Client: Which surface does the binder cover? The target is a thioesterase domain-containing protein from the TACK group.

Its sequence is: MPAVEDAPYPRLLGIREELRERGRVVVAMDVDPGRHMNAMGVVHGGAIASLVDSAAGRAVASMIGGDARMATIELKVNYIQPSRGGTIRAEGRVVHAGTRIAVVEVDVTQDGSLVAKALATYYLWSSPPADHGAVNRST

The starting minibinder, 71 residues long, is: SALQEMKDAAQEVIDYRNAGNTNPNALIPTLMELKEWKGYLTDKQVVDIQKKAQGAFGTQVSDERVKEILS

Predicted complex (target, then binder):
């Protein structure tokens, strides 16, 4: 899990991390016409959503550790303006972190303009002790 | 304790639902986590936690589906 930024899918899209603070991460993606476009020559909504998911997951990981076990409960992306090239950035900011549920707000921007806005909700796993079934600590 | 961990997980999912989230997607991973912890709980404790968390979502997830997840 320490290789969240090295995971295959973000790597395929060329997503890089530019900033990491506790609960706040910025990622960037340089638009590549061979990878990121839809049939109309606009950056694919799936690529934007992937950038969002990367920013949000990393923001949660910055608070709970790089080996964090999490699952997406929901992700809503509002696509606001098209992008046709250049660099797109996503800033994930954790707005709530409970023991099991985290909520992250994501702003996707380019050249000072909002390209998309998203909210993501993650379930965070609590792991049993390493020797599963043998630990009596809970008793 | 394992009981307190899973009671806290159930309560957080209940709070999520009561805050206005009607999507049962939070229940599924909660039950999967409960399955991982079953060896640290009595059968009654597992059922109590399951019913409390499931009950927050009414009939959105069937008893049969829940049993499959926990089996």

Consultant: It covers a patch of strands and neighbouring loops, mainly with its first two helices. The patch mixes aromatic and aliphatic side chains with arginines, prolines and exposed backbone. Every structure and binding effect here comes from a computed prediction, and none is measured. Each variant is compared with the baseline, meaning the best design so far.

Client: The first variant combines E5P, A26T and Y40S. Binder E5 forms a salt bridge with target R100 and hydrogen bonds to R100 and S126. A26 grazes the target's I73 and Y123, and Y40 lies against its P128, P129 and G133. What happens?

Consultant: The predicted effect is strongly negative, with no reliable placement of the binder. Proline may disturb helix 1 while removing a charge, and serine offers much less surface than tyrosine, but their effects cannot be separated.

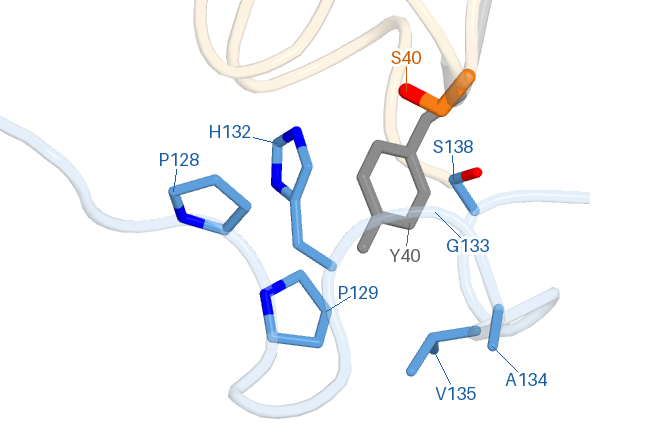
Y40S is overlaid on the baseline pose near target P128, P129 and G133, with the old side chain gray, the new one orange and target residues blue. Dashes in these pictures mark polar contacts in a single prediction; the description keeps to bonds found in a majority of the models.

Client: What about Y16L, E36M and W37L? Y16 touches target I101, and E36 pairs with target R69 and touches W125. W37 covers target S127, P128 and P129 and hydrogen bonds to the S126 backbone.

Consultant: Predicted affinity falls sharply, and the binding arrangement becomes uncertain. Aromatic faces sit well against proline rings, so losing tryptophan is one plausible cost, alongside the salt bridge.

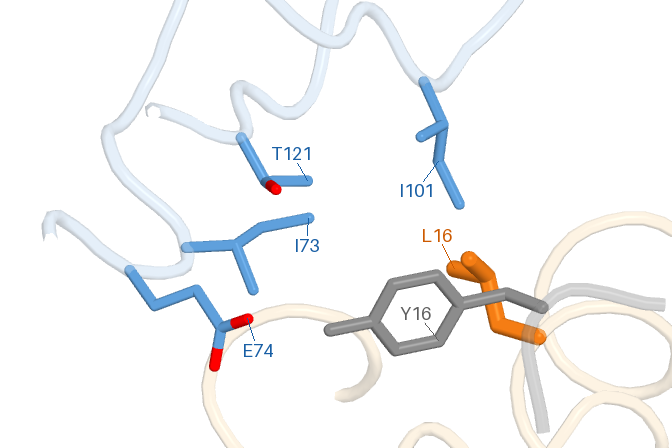
Y16L is overlaid on the baseline pose beside target I73, E74, I101 and T121.

Client: And Y16F, E36W and W37D, at those same positions facing target I101, R69 and the proline-rich loop?

Consultant: Again the predicted effect is very negative, without a dependable pose. Aspartate probably makes a poor partner for the prolines, and a tryptophan one position earlier does not rescue the combination.

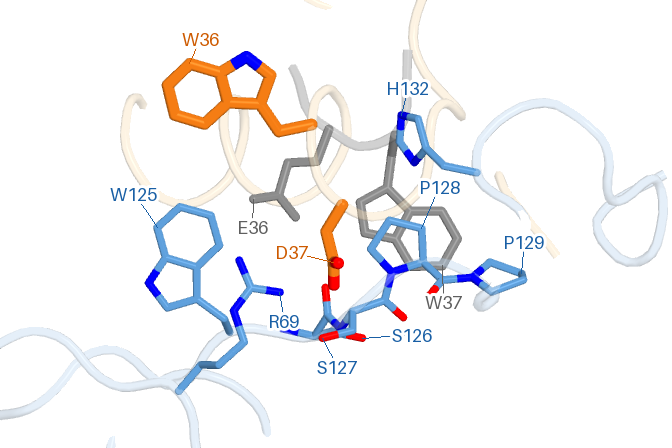
W37D and E36W are overlaid on the baseline pose near target R69, W125, P128 and P129.

Client: Next is E33R alone. Binder E33 makes a salt bridge with target R100, touches W125, and hydrogen bonds to Y123 and the S126 backbone.

Consultant: There is a large fall in predicted affinity, and no clear docking emerges. The likely reason is charge reversal, which places a bulky positive side chain beside the target's positive R100.

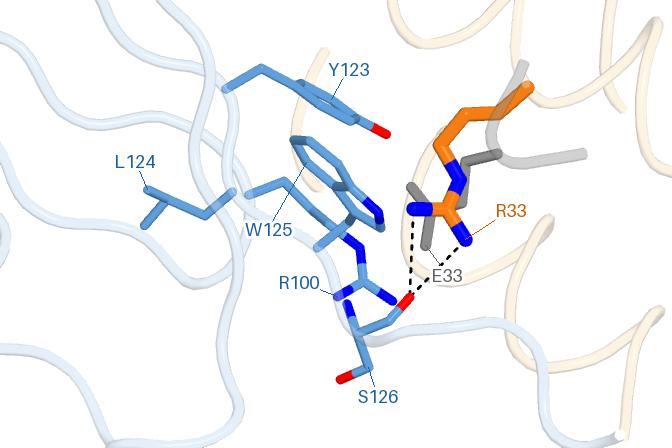
E33R is shown with target R100, Y123, W125 and S126.

Client: How does T30F fare? That threonine, on binder helix 2, rests against target Y123.

Consultant: Predicted affinity rises, and T30F enters the baseline. F30 has the same partner, while binder E5 loses its backbone hydrogen bond with target R100. A phenyl ring probably buries more of the tyrosine than threonine can.

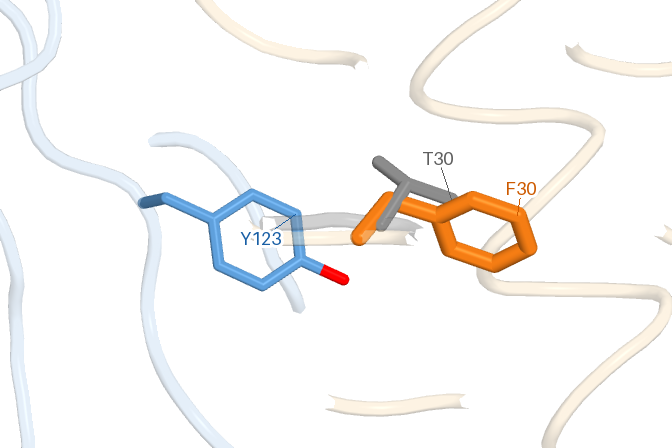
T30F is shown beside target Y123.

Client: With F30 in place, what does E33D do? The glutamate contacts target R100, Y123, W125 and S126.

Consultant: The predicted effect is neutral, so E33 stays. D33 keeps the salt bridge to target R100 and the hydrogen bond to Y123 but no longer reaches S126. Some contacts elsewhere also go, including binder M32 against target W125. The charge seems to matter more than the length.

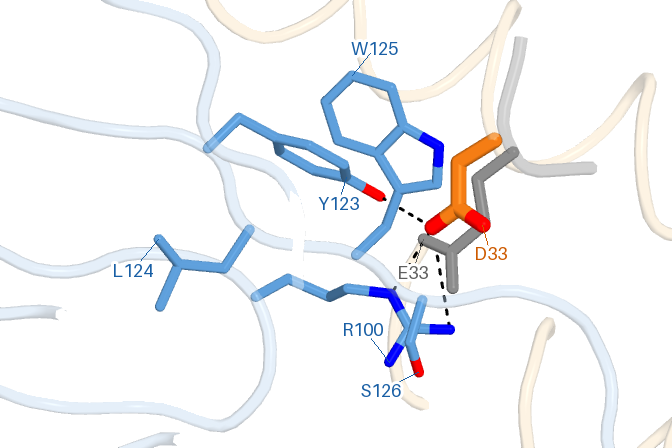
E33D is shown among target R100, Y123, W125 and S126.

Client: Suppose E33D comes with P29F and G55A. P29 touches target Y123 and W125, E33 pairs with target R100, and G55, in helix 3, has no consistent contact.

Consultant: Predicted affinity rises greatly, and all three substitutions are carried forward. F29 keeps proline's partners and extends to target A71 and I73. Binder N23 now touches target I73 and bonds to its backbone, D33 holds the salt bridge, and A55 stays off the interface. Since E33D alone is neutral, phenylalanine filling a hydrophobic patch is the likeliest explanation, though no variant isolates it.

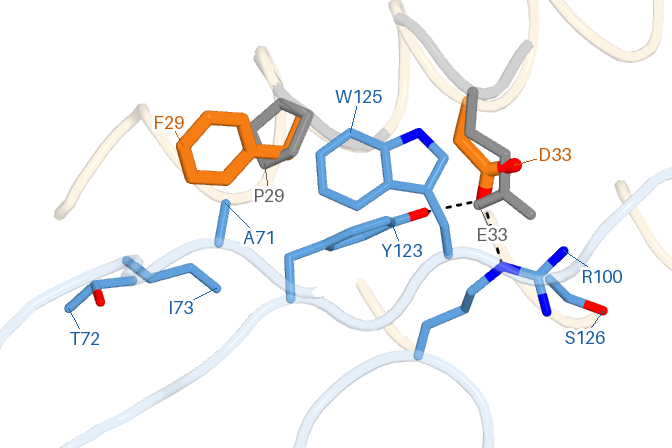
E33D and P29F are shown with target A71, I73, R100, Y123 and W125.

Client: What of M32L, where the methionine leans on target W125?

Consultant: Predicted affinity is about unchanged, and M32 remains. Leucine meets the same tryptophan, suggesting that either hydrophobic side chain serves.

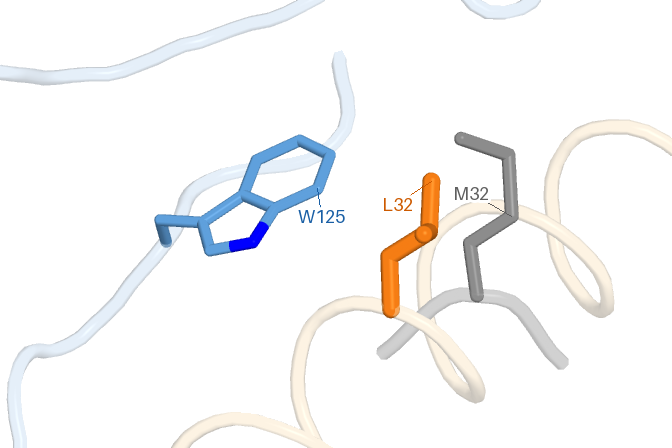
M32L is shown beside target W125.

Client: Now take M6Q, F29V and E36M. M6 only brushes target R100, F29 spans target A71, I73, Y123 and W125, and E36 pairs with target R69.

Consultant: The predicted effect is strongly negative. V29 fails to reach target A71 and I73, M36 trades the salt bridge for contact with target P128, and Q6 stays marginal. Both the uncovered patch and the missing charge pair could contribute.

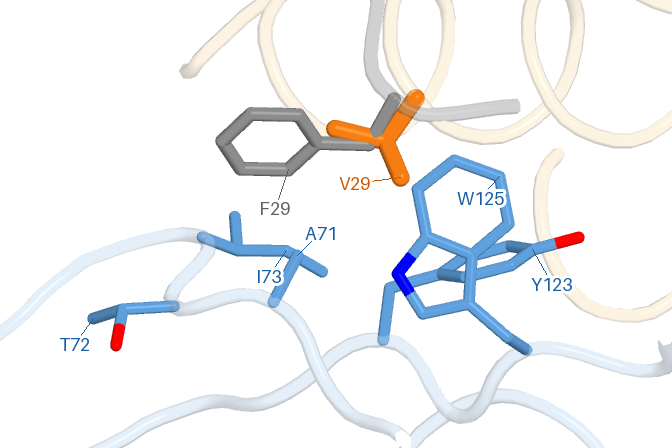
F29V is shown with target A71, I73, Y123 and W125.

Client: What follows from E12D, M32V and D33R? Binder E12 hydrogen bonds to the backbone of target T99, R100 and I101, and to the T99 side chain. M32 touches target W125, and D33 pairs with target R100.

Consultant: Predicted affinity falls steeply, leaving no trustworthy pose to inspect. Arginine at binder position 33 could be enough to explain it, given the result for E33R alone.

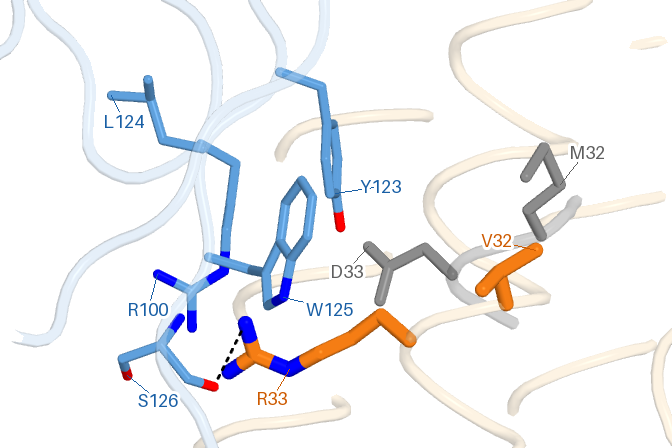
D33R and M32V are shown near target R100, Y123 and W125.

Client: And Y16R, replacing the helix 1 tyrosine that touches target I101?

Consultant: It makes little predicted difference, so Y16 is kept. R16 touches target H96 as well as I101, while nearby contacts shift, with binder N23 losing its bond to the target's I73 backbone. Arginine's long aliphatic stem may stand in for the ring.

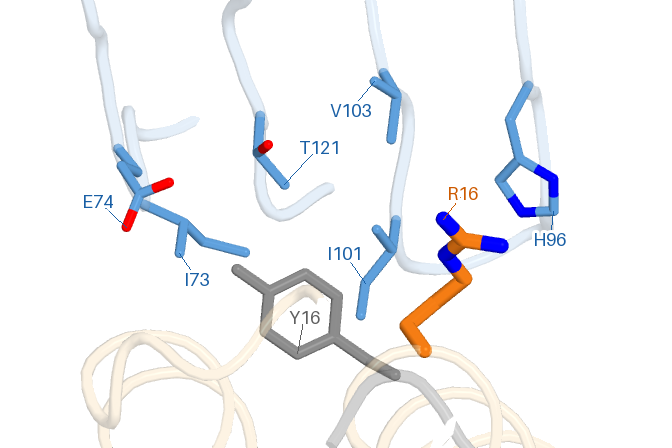
Y16R is shown with target I73, E74, H96 and I101.

Client: How about E12R, F29Q and E36D? The old residues meet the target's G98 to I101 stretch, its hydrophobic patch around I73, and its R69, respectively.

Consultant: A large negative effect is predicted, and the binder has no settled position. Arginine cannot accept hydrogen bonds from backbone amides as glutamate does, and polar glutamine probably suits the patch poorly. The share due to E36D is unknown.

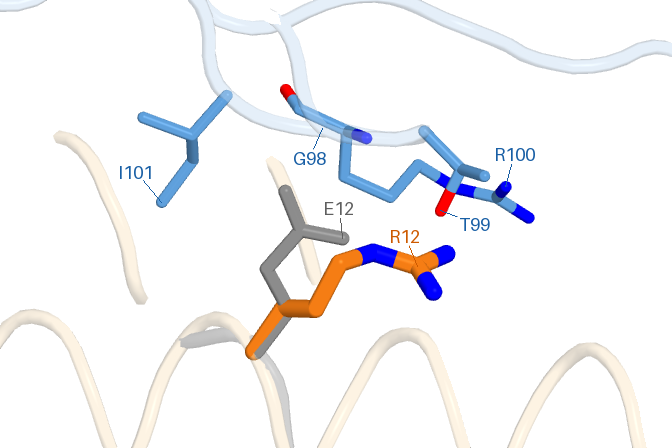
E12R is overlaid on the baseline pose beside target G98, T99, R100 and I101.

Client: What does F30K do by itself, at the contact with target Y123?

Consultant: Predicted affinity falls a long way, with no convincing complex. Threonine supports a pose here and phenylalanine improves the prediction, so lysine's charge is the suspect: it may be partly buried, close to target R100.

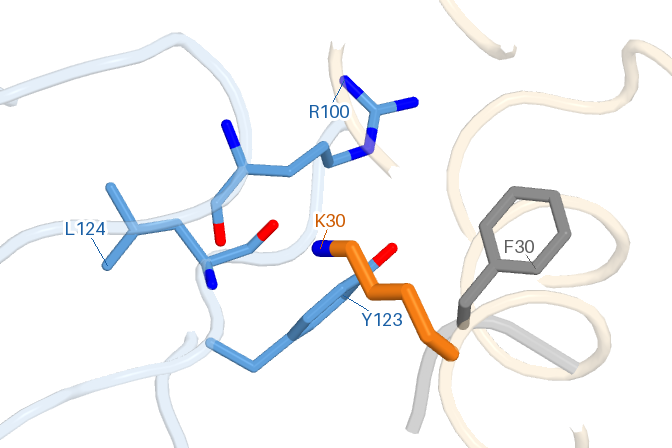
F30K is overlaid on the baseline pose near target R100, Y123 and L124.

Client: Consider E12D, E36L and W37F. E12 holds the target backbone around T99, E36 pairs with target R69, and W37 lines target S126 to P129.

Consultant: The predicted effect is negative. D12 keeps the backbone hydrogen bonds but loses the one to the target's T99 side chain. L36 hardly makes contact, and F37 still meets the prolines but cannot bond to target S126. Keeping an acid and an aromatic ring may limit the damage.

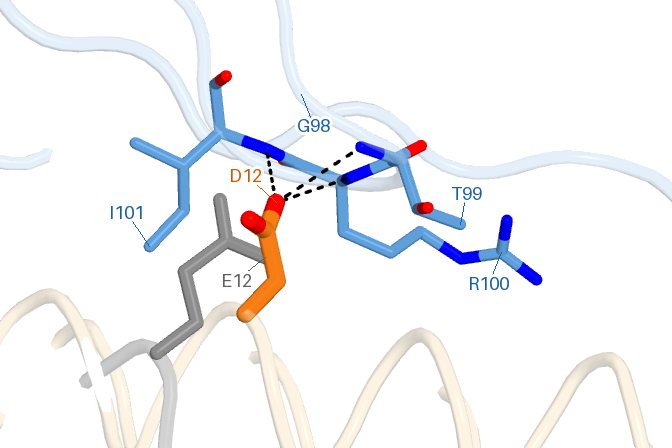
E12D is shown with target G98, T99, R100 and I101.

Client: Then E5K, E12N and E36P? E5 and E36 form salt bridges with target R100 and R69, respectively, and E12 holds that same backbone stretch.

Consultant: Here predicted affinity falls heavily. N12 preserves the hydrogen bonds, but K5 scarcely reaches target R100, and P36 touches target P128 in place of R69. Removing acids from an arginine-bearing site is probably costly, and proline may also strain helix 2.

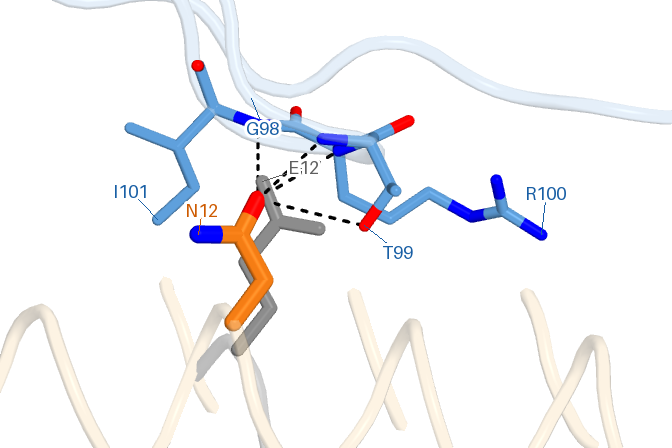
E12N is shown beside target G98, T99, R100 and I101.

Client: What about Y40F? In the baseline, this tyrosine rests on target P128 and hydrogen bonds to the P129 backbone.

Consultant: Predicted affinity holds roughly steady, and Y40 stays. F40 lies against both prolines without the hydrogen bond, so the hydroxyl appears dispensable.

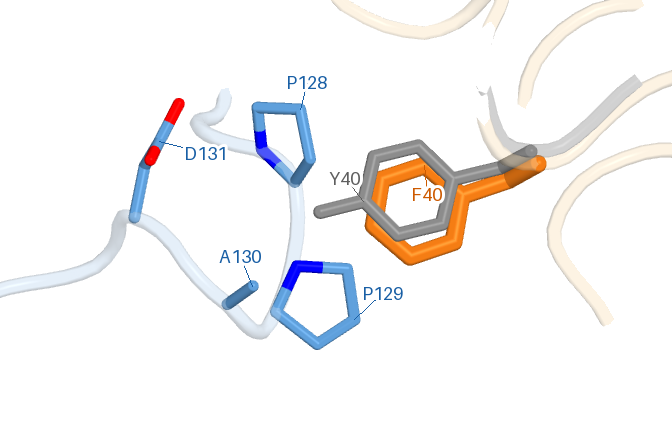
Y40F is shown with target P128, P129, A130 and D131.

Client: Another variant has M32A, D33R and E36K, where the old residues touch target W125, pair with R100 and pair with R69, respectively.

Consultant: Its predicted effect is severely negative, and no pose is credible. Both salt bridges give way to like charges that presumably repel, in line with the other variants carrying R33. Alanine may also leave target W125 less covered.

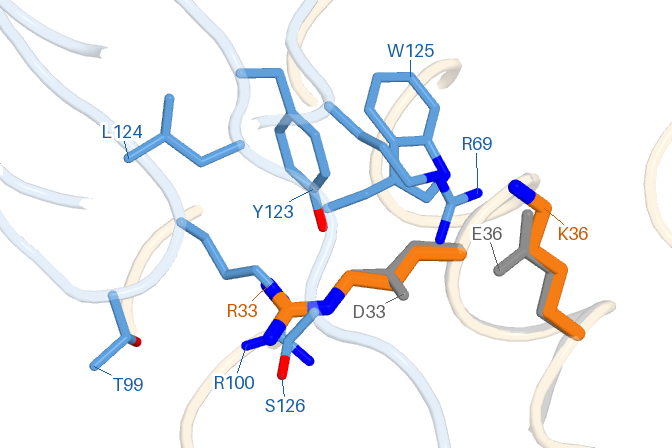
D33R and E36K are overlaid on the baseline pose near target R69, R100, Y123 and W125.

Client: What if D33E restores the glutamate? The aspartate contacts target R100, Y123 and W125.

Consultant: Essentially no change is predicted, so D33 remains. E33 keeps those partners and regains the hydrogen bond to the target's S126 backbone. Either acid seems adequate, which supports the inference that P29F drives the earlier large gain.

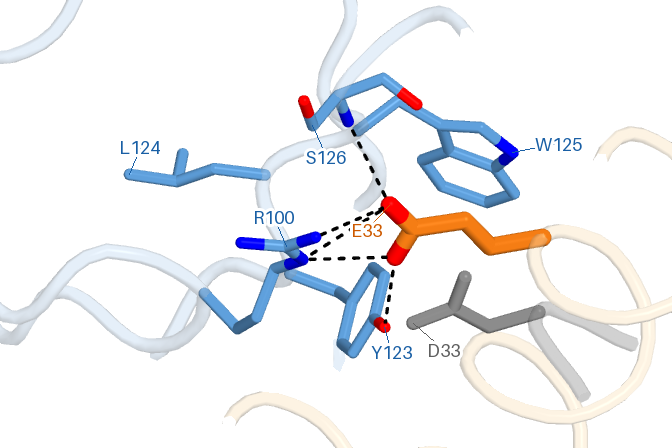
D33E is shown among target R100, Y123, W125 and S126.

Client: And E5Y, N23I and W37M? E5 pairs with target R100, N23 in the binder's loop bonds to the target's I73 backbone, and W37 lines target S126 to P129.

Consultant: Predicted affinity falls sharply. Y5 touches target R100 and bonds to the S126 backbone, but has no salt bridge. I23 meets target I73 and E74 without a hydrogen bond, and M37 retains only target P128. Any of these losses could matter.

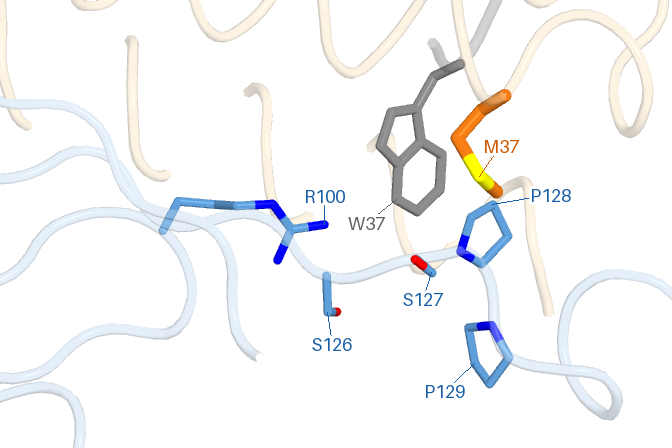
W37M is shown with target R100, S126, S127, P128 and P129.

Client: Which design comes out best overall?

Consultant: The one carrying P29F, T30F, E33D and G55A. Its predicted affinity is far above the start, and its interface is modelled with confidence.

Its sequence is: SALQEMKDAAQEVIDYRNAGNTNPNALIFFLMDLKEWKGYLTDKQVVDIQKKAQAAFGTQVSDERVKEILS

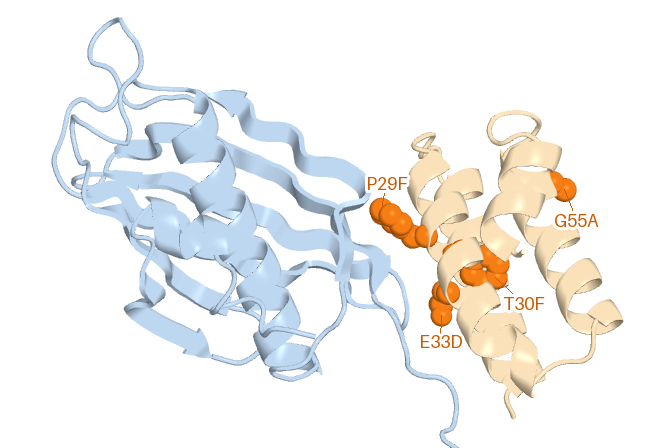
The final complex shows the target in pale blue and the binder in pale orange, with side chains that differ from the start as orange spheres.

Client: So what does this target want from a binder?

Consultant: The predictions favor an aromatic centre flanked by acids. Binder F29 and F30 cover the target's Y123, with F29 extending across A71, I73 and W125. Binder position 33 needs an acid facing target R100, and either aspartate or glutamate serves.

They also favor keeping binder E5 and E36 opposite the target's arginines, E12 against its T99 to I101 backbone, N23 beside its I73, and W37 along its prolines, although that evidence comes from combined substitutions. There is more freedom at binder positions 16, 32 and 40, which accept arginine, leucine and phenylalanine, respectively.

The clearest thing to avoid is positive charge at binder positions 30 and 33. Variants that shrink F29 or W37, remove the flanking acids, or put proline at position 5 or 36 also have lower predicted affinity.